The target is a RidA family protein from Bacteroidota.

Target sequence: METQKKDTQAHGMPWEAQYGYAQGLKQDGTVWLSGQLGHDEHGTVVGDMETQMRQTYANIRKLLVGFDMTMGDVVDEVVFVLDIDTAFTARQKLGREVYPDPMQVPSTMIGVAGLGLPDALVEIKVVAKKPNGASS

Starting minibinder sequence: GAKLDVLTFYLEPNVFIAIKYNEEEKAYFIIIDKGGKLSKYKLTFDEKTKTYSRDSKDGLSFTIKADTLHSGLDKNLPLSLEQVSYTVN

Predicted structure:
């Protein structure tokens, strides 16, 4: 008997294989992403809150395209941050840039004591979903 | 370990790419998010050059060597822009 492999994604970062987790998983038209950080293609996090948040959303888009989805399919986001004041300002600005309609996206911002990579200021977890009866 | 089903990367600040195999079509497809709009195209394999490609007069032209694509999928390694050939209009 053969079990079908799940539809998963990765960025290809060394820590993914070392720790053993997926960056994203699609099942029944729903996509769950692991919390995303603002690392570049080399795994390095640099810059202030807005710079990191912009890169974090780019990393989210990169995973979503692999699932036949766009930012327009995001149905929930949780924003984990070290500093709420700078993050709130950055999110207000960037939300208008990255979402076709930010008013269609539930959003939670939570202050935390630390994140999983050095110099990380923000981590964003999203769920994306197509409406029932939509393709993909 | 388990082989990846899809390879993702971005070409430009607002162009995101995924390459994945379609079992019904028995072919790789390229999925393009350009400015929030998705496009999907079937890639053609050339036996002489061992490349997967899509030529377009009005969009993305894209070429990747089969060894590069399969190595990325098999080894879970990120691709760099230097490993692909493309033109975006």

All structures here are computed rather than measured, as is every verdict on whether a substitution strengthens, weakens or maintains binding.

## Variant 1: Gly36Asn

What happens when the binder's loop residue Gly36, which grazes target Arg61 and Thr70, becomes asparagine?

The modelled interface holds level, so the starting design remains the parent. Asn36 rests against target Pro100, and the binder shifts, hydrogen-bonding its Gly35 backbone to target Thr70 and Gly72. Binder Val6 and Asn14 lose their respective contacts with target Gln9 and Arg61, which may cancel the gains.

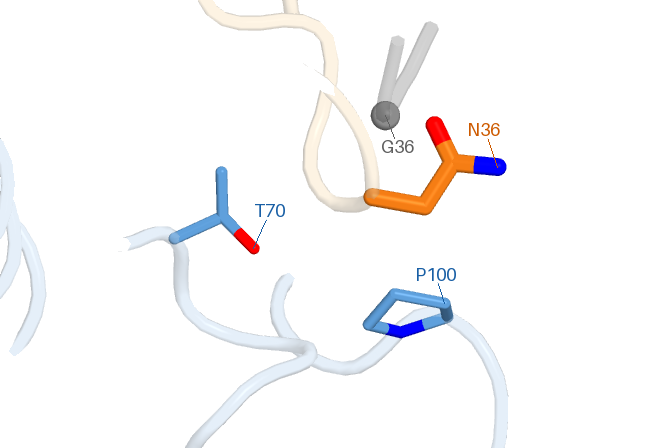
Gly36Asn near target Thr70 and Pro100, with the old binder laid onto the new pose, the old residue gray, the new one orange and target residues blue. Throughout, dashed lines are the polar contacts of just the one model drawn; the discussion ignores those that don't recur across predictions.

## Variant 2: Tyr10Gln

Tyr10, on the binder's first strand, has no steady contact with the target. Does glutamine there make a difference?

The modelled interface improves greatly, and this variant becomes the parent. Gln10 only brushes target Gln55, Ala58 and Lys62, so its contacts do not explain the gain. Perhaps a slim, flexible side chain lets the binder settle where a ring interferes.

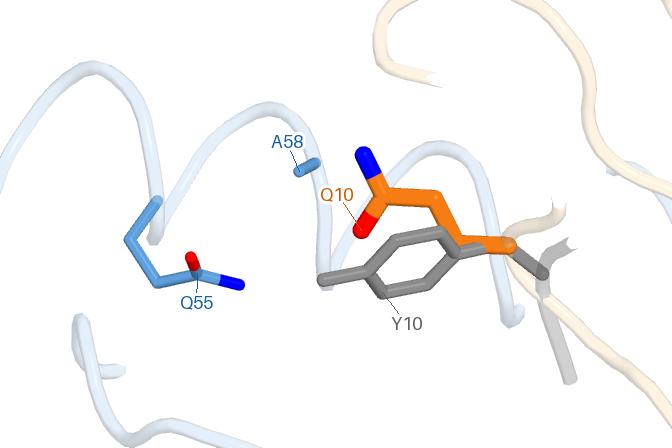
Tyr10Gln beside target Gln55 and Ala58.

## Variant 3: Asp5Gln/Phe9Trp

The binder's loop residue Asp5 forms a salt bridge with target Lys5, and Phe9 on its first strand skims target Lys62. What do glutamine and tryptophan do in their places?

The modelled interface deteriorates sharply. The binder shifts, Gln5 merely grazes target Thr8, and Trp9 still skims Lys62. The lost charge pair, the larger ring or both could be responsible.

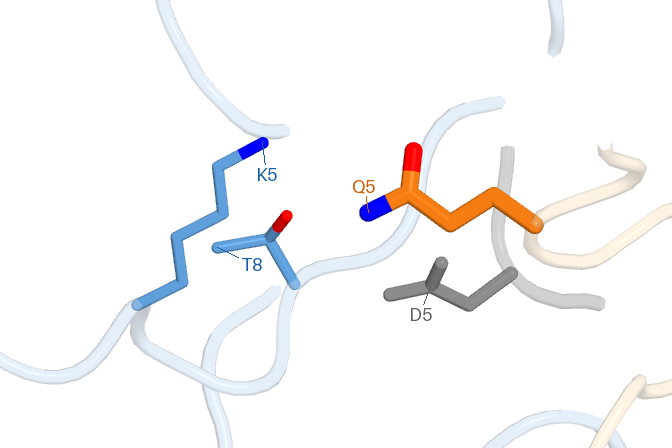
Asp5Gln with target Lys5 and Thr8.

## Variant 4: Phe16Asn/Lys20Glu

On the binder's second strand, Phe16 lies against target Ala58, Arg61, Lys62 and Val65, while Lys20 pairs with target Asp68. How does Phe16Asn/Lys20Glu fare?

A large deterioration follows, and the binder cannot be placed reliably. Asparagine gives up a broad nonpolar surface and glutamate probably repels Asp68, but their effects cannot be separated.

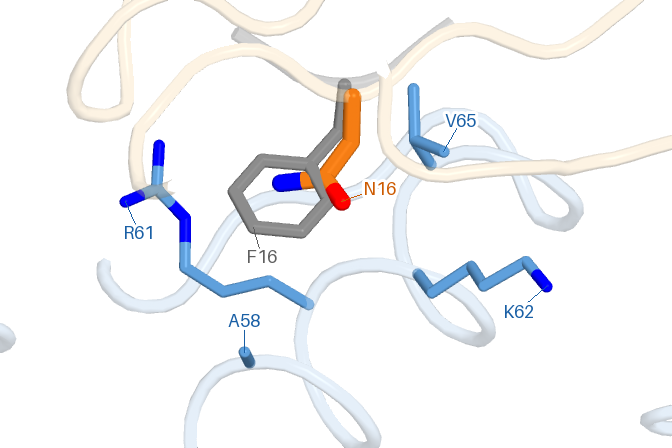
Phe16Asn, laid onto the parent's pose, with target Ala58, Arg61, Lys62 and Val65.

## Variant 5: Lys20Tyr/Lys40Asn

Binder Lys20 and Lys40, the latter on the fourth strand, both form salt bridges with target Asp68. What if they become tyrosine and asparagine?

The modelled interface deteriorates severely, leaving no dependable binding arrangement. Neither replacement is charged, which suggests that Asp68 needs at least one positive partner.

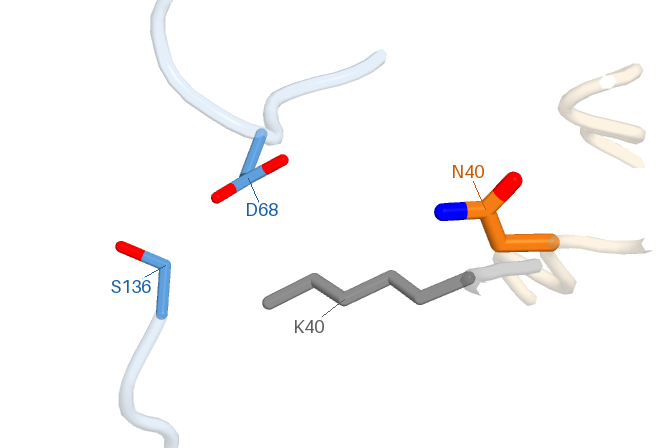
Lys40Asn with target Asp68 and Ser136.

## Variant 6: Gly36Asn

Binder Gly36 still lightly touches target Arg61 and Thr70. How does asparagine behave now that the parent carries Gln10?

The modelled interface is about as good as before, and the parent stays. Asn36 meets target Thr70, Met71 and Pro100 and hydrogen-bonds to the backbone of Met71 and Val98. The cost of stripping water from its amide may offset these bonds.

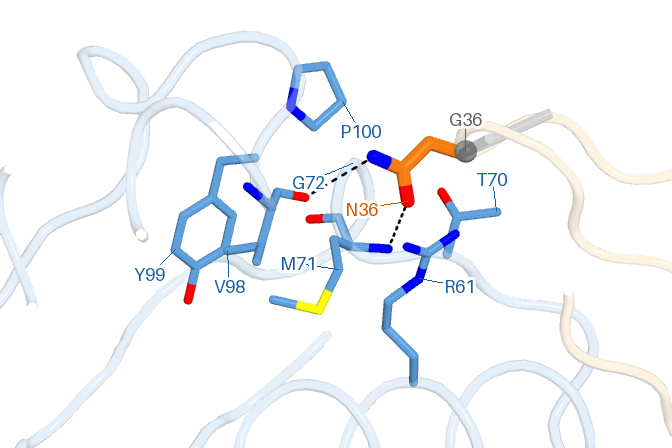
Gly36Asn among target Thr70, Met71, Val98 and Pro100.

## Variant 7: Thr8Trp/Ile17Tyr

Thr8, on the binder's first strand, sits against target Lys62 and Val65, and Ile17 on its second strand just reaches Val65. What comes of Thr8Trp/Ile17Tyr?

The modelled interface deteriorates greatly, and the binder's position becomes uncertain. Tryptophan may be too bulky to fit against the target helix, though the tyrosine could also contribute.

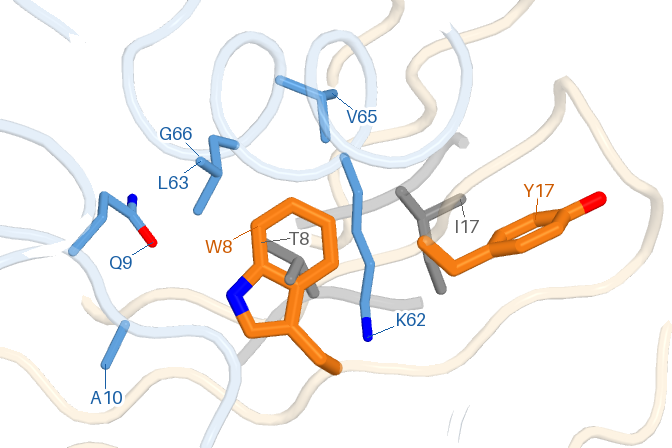
Thr8Trp/Ile17Tyr, laid onto the parent's pose, near target Lys62, Val65 and Gly66.

## Variant 8: Ile31Thr

Ile31, on the binder's third strand, leans on target Val65. What does threonine change?

On balance the modelled interface is unchanged, and the substitution is not kept. Thr31 retains the Val65 contact and hydrogen-bonds to target Asp68, while binder Lys40 stops packing against that aspartate, plausibly an even trade.

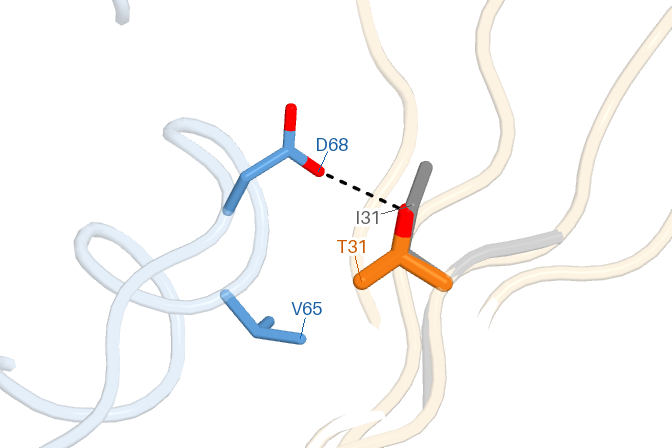
Ile31Thr with target Val65 and Asp68.

## Variant 9: Gln10Met/Ala18Leu

Binder Gln10 brushes target Gln55, Ala58 and Lys62, and Ala18 on the second strand abuts target Val65. How do methionine and leucine compare?

They bring a steep deterioration, with no trustworthy model of the complex. Leucine may overfill a space suited to a methyl group, but losing the Gln10 amide could matter too.

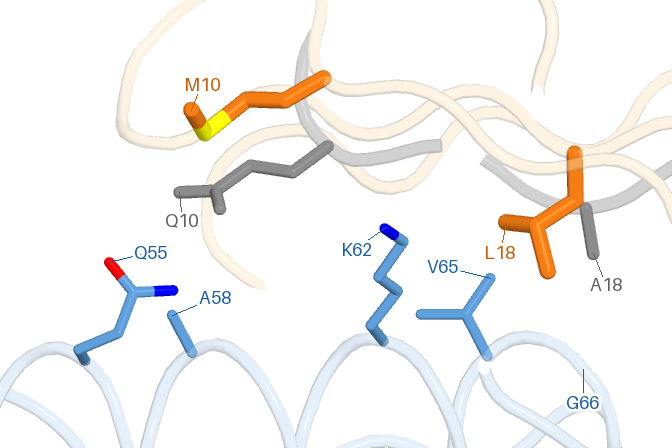
Gln10Met/Ala18Leu near target Gln55, Ala58, Lys62 and Val65.

## Variant 10: Leu38Val

From the binder's fourth strand, Leu38 covers the target loop residues Asp68, Met69 and Thr70. What is the effect of valine?

The modelled interface deteriorates. Val38 keeps only the Thr70 contact, probably because it is too short to span the loop.

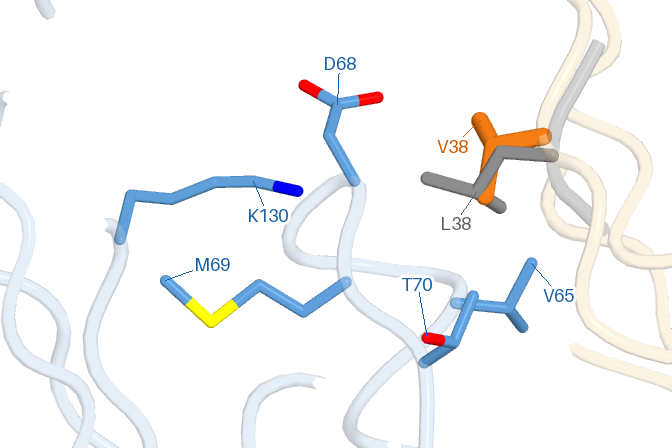
Leu38Val with target Asp68, Met69 and Thr70.

## Variant 11: Thr8Asp

What if binder Thr8, which nestles against target Lys62 and Val65, becomes aspartate?

The modelled interface deteriorates badly, and no clear binding mode emerges. Although aspartate could in principle pair with Lys62, burying a charge beside nonpolar Val65 is likely to be costly.

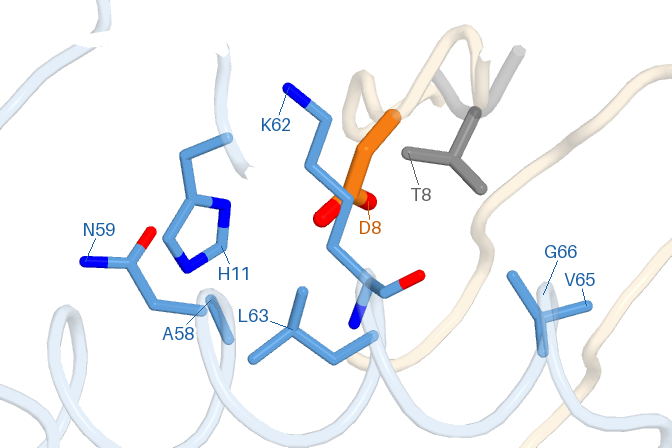
Thr8Asp, laid onto the parent's pose, near target Lys62 and Val65.

## Variant 12: Gln10Arg/Asp33Glu

Asp33, on the binder's third strand, forms a salt bridge with target Arg61 and contacts Val65 and Thr70. Binder Gln10 skims target Gln55, Ala58 and Lys62. Where does Gln10Arg/Asp33Glu lead?

The pair makes the modelled interface deteriorate. Glu33 keeps Arg61 and Val65 but loses Thr70, Arg10 grazes only Gln55 and Ala58, and binder Lys40 no longer packs against target Asp68. The longer acid may fit less neatly, though neither substitution is tested alone.

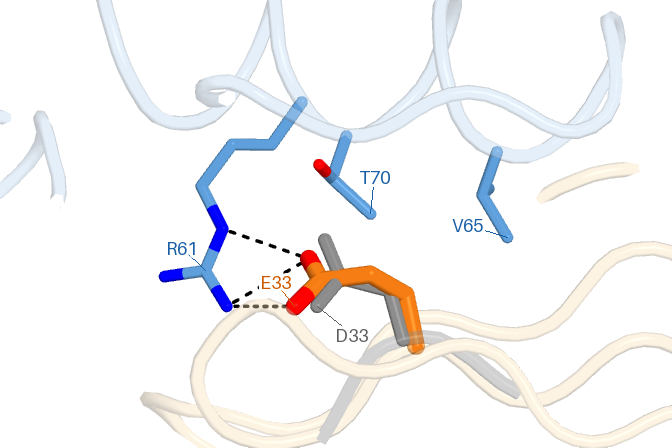
Asp33Glu with target Arg61, Val65 and Thr70.

## Variant 13: Phe9Leu/Asn76Gly

Binder Phe9 has a glancing contact with target Lys62, as does the binder's loop residue Asn76 with target Gly12. What follows when they become leucine and glycine?

The modelled interface improves, and both substitutions pass into the new parent. Leu9 and Gly76 make the same faint contacts as their predecessors, so the contacts offer no explanation, and neither can take sole credit.

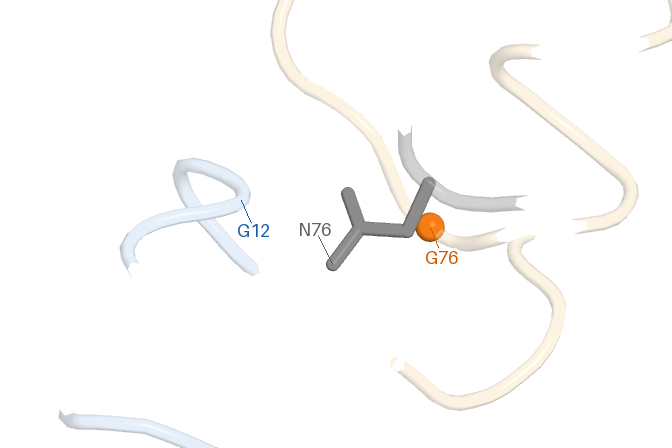
Asn76Gly beside target Gly12.

## Variant 14: Gln10His

How does histidine serve in place of binder Gln10, with its light touch on target Gln55, Ala58 and Lys62?

The modelled interface deteriorates sharply. His10 grazes Ala58 and Lys62 but not Gln55, a small difference for so large an effect. Together with the tyrosine result, this suggests that rings suit the position poorly.

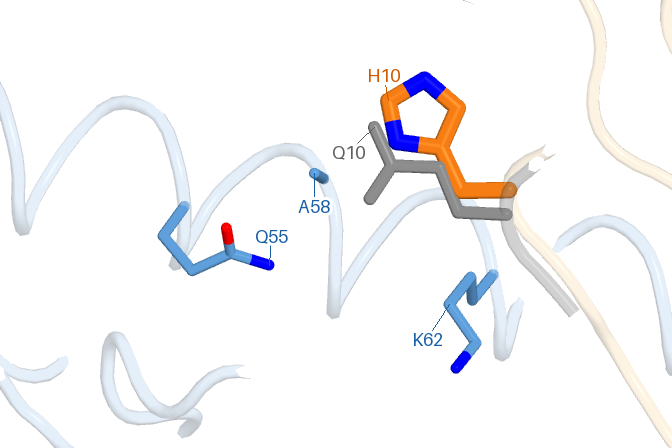
Gln10His with target Gln55, Ala58 and Lys62.

## Variant 15: Leu4Glu/Phe16Ile

The binder's loop residue Leu4 just reaches target Ala10, while its Phe16 covers target Ala58, Arg61, Lys62 and Val65. What does Leu4Glu/Phe16Ile do?

The result is a large deterioration of the modelled interface. Glu4 skims target Thr8, Gln9 and Ala10, and Ile16 keeps the ring's partners, so the contacts reveal little. Isoleucine may cover the helix less fully, or the new charge may be unwelcome.

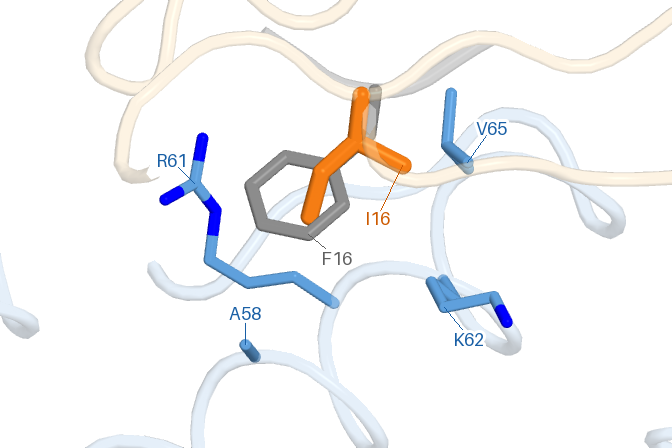
Phe16Ile against target Ala58, Arg61, Lys62 and Val65.

## Variant 16: Ile17Tyr/Leu38Phe

Binder Ile17 grazes target Val65, and binder Leu38 lies across target Asp68, Met69 and Thr70. How do tyrosine and phenylalanine fare there?

The modelled interface deteriorates greatly, with no convincing placement of the binder. Either ring could cause crowding. Ile17Tyr also appears in variant 7, making it a suspect, but it is not isolated in either case.

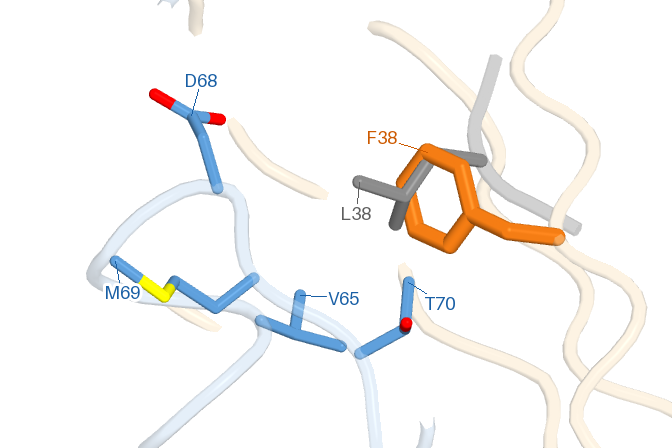
Leu38Phe with target Val65, Asp68, Met69 and Thr70.

## Variant 17: Ile17Ser

What if binder Ile17, with its marginal contact to target Val65, becomes serine?

The modelled interface holds steady, and the parent is retained. Ser17 still brushes Val65, and binder Leu4 settles against target Ala10. The isoleucine side chain apparently adds little to the interface.

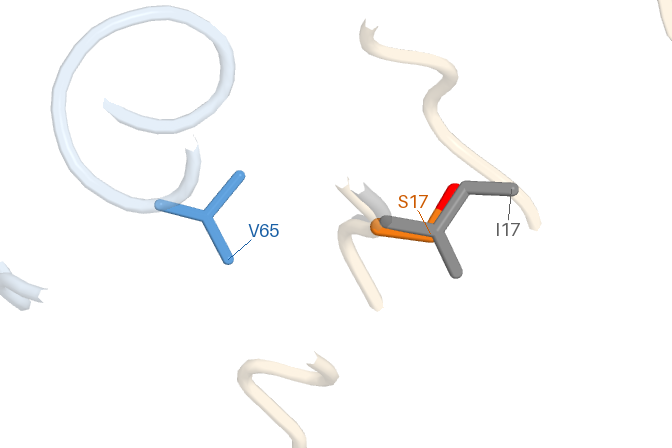
Ile17Ser beside target Val65.

## Variant 18: Ile31Thr/Gly36Asn

Binder Ile31 rests on target Val65, and binder Gly36 skims target Arg61 and Thr70. What happens when threonine and asparagine arrive together?

The modelled interface improves, and both are kept. Thr31 holds Val65 and hydrogen-bonds to target Asp68. Asn36 lies against target Thr70 and Pro100 and bonds to the backbone of Met71 and Val98, while binder Asp33 gains contact with Thr70. Each substitution is neutral alone in earlier parents, so small benefits may be adding up, or may depend on Phe9Leu/Asn76Gly.

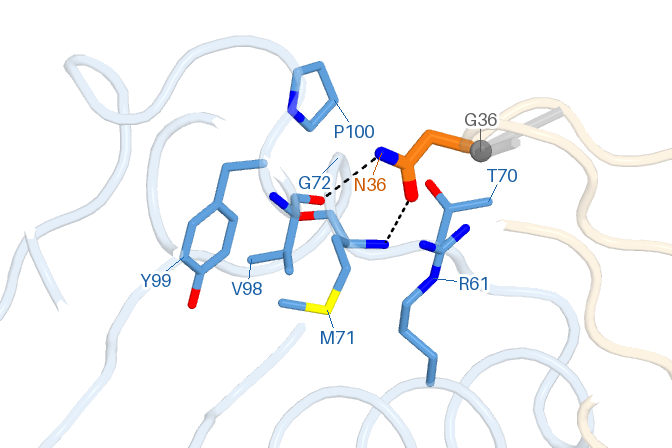
Gly36Asn with target Thr70, Met71, Val98 and Pro100.

## What the predictions favor

Variant 18 is the best design overall. It carries Phe9Leu/Tyr10Gln/Ile31Thr/Gly36Asn/Asn76Gly, and its interface is confidently modelled and greatly improved over the start.

Final sequence: GAKLDVLTLQLEPNVFIAIKYNEEEKAYFITIDKGNKLSKYKLTFDEKTKTYSRDSKDGLSFTIKADTLHSGLDKGLPLSLEQVSYTVN

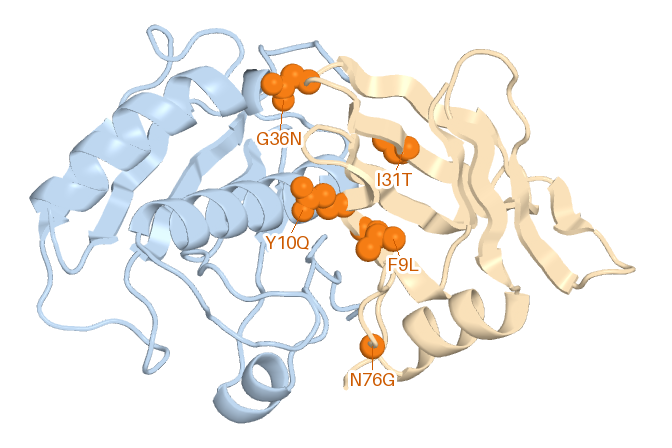
The whole final complex, with the target pale blue, the binder pale orange and side chains that differ from the start as orange spheres.

The predictions favor a binder sheet fitted closely to the target helix bearing Ala58, Arg61, Lys62 and Val65. Aromatic Phe16 covers this patch, with the binder's compact Thr8, Ala18 and Thr31 gathered around Val65. At binder position 10, glutamine is strongly preferred to tyrosine or histidine despite making little contact.

Around this core, they favor complementary polar groups: binder Asp33 and Asn14 for target Arg61, and lysine, as at binder position 40, for target Asp68. Binder position 38 calls for leucine's reach across the target loop from Asp68 to Thr70. The binder's hydrogen-bonding Thr31 and Asn36 are favored as a pair, as are Leu9 and Gly76, while position 17 tolerates serine.

The clearest things to avoid in the binder are aspartate at 8, a ring at 10 and valine at 38. Evidence from paired substitutions, which is less certain, also argues against replacing Phe16, adding bulk at 8, 9, 17, 18 or 38, lengthening Asp33, and removing the charges that face target Lys5 and Asp68.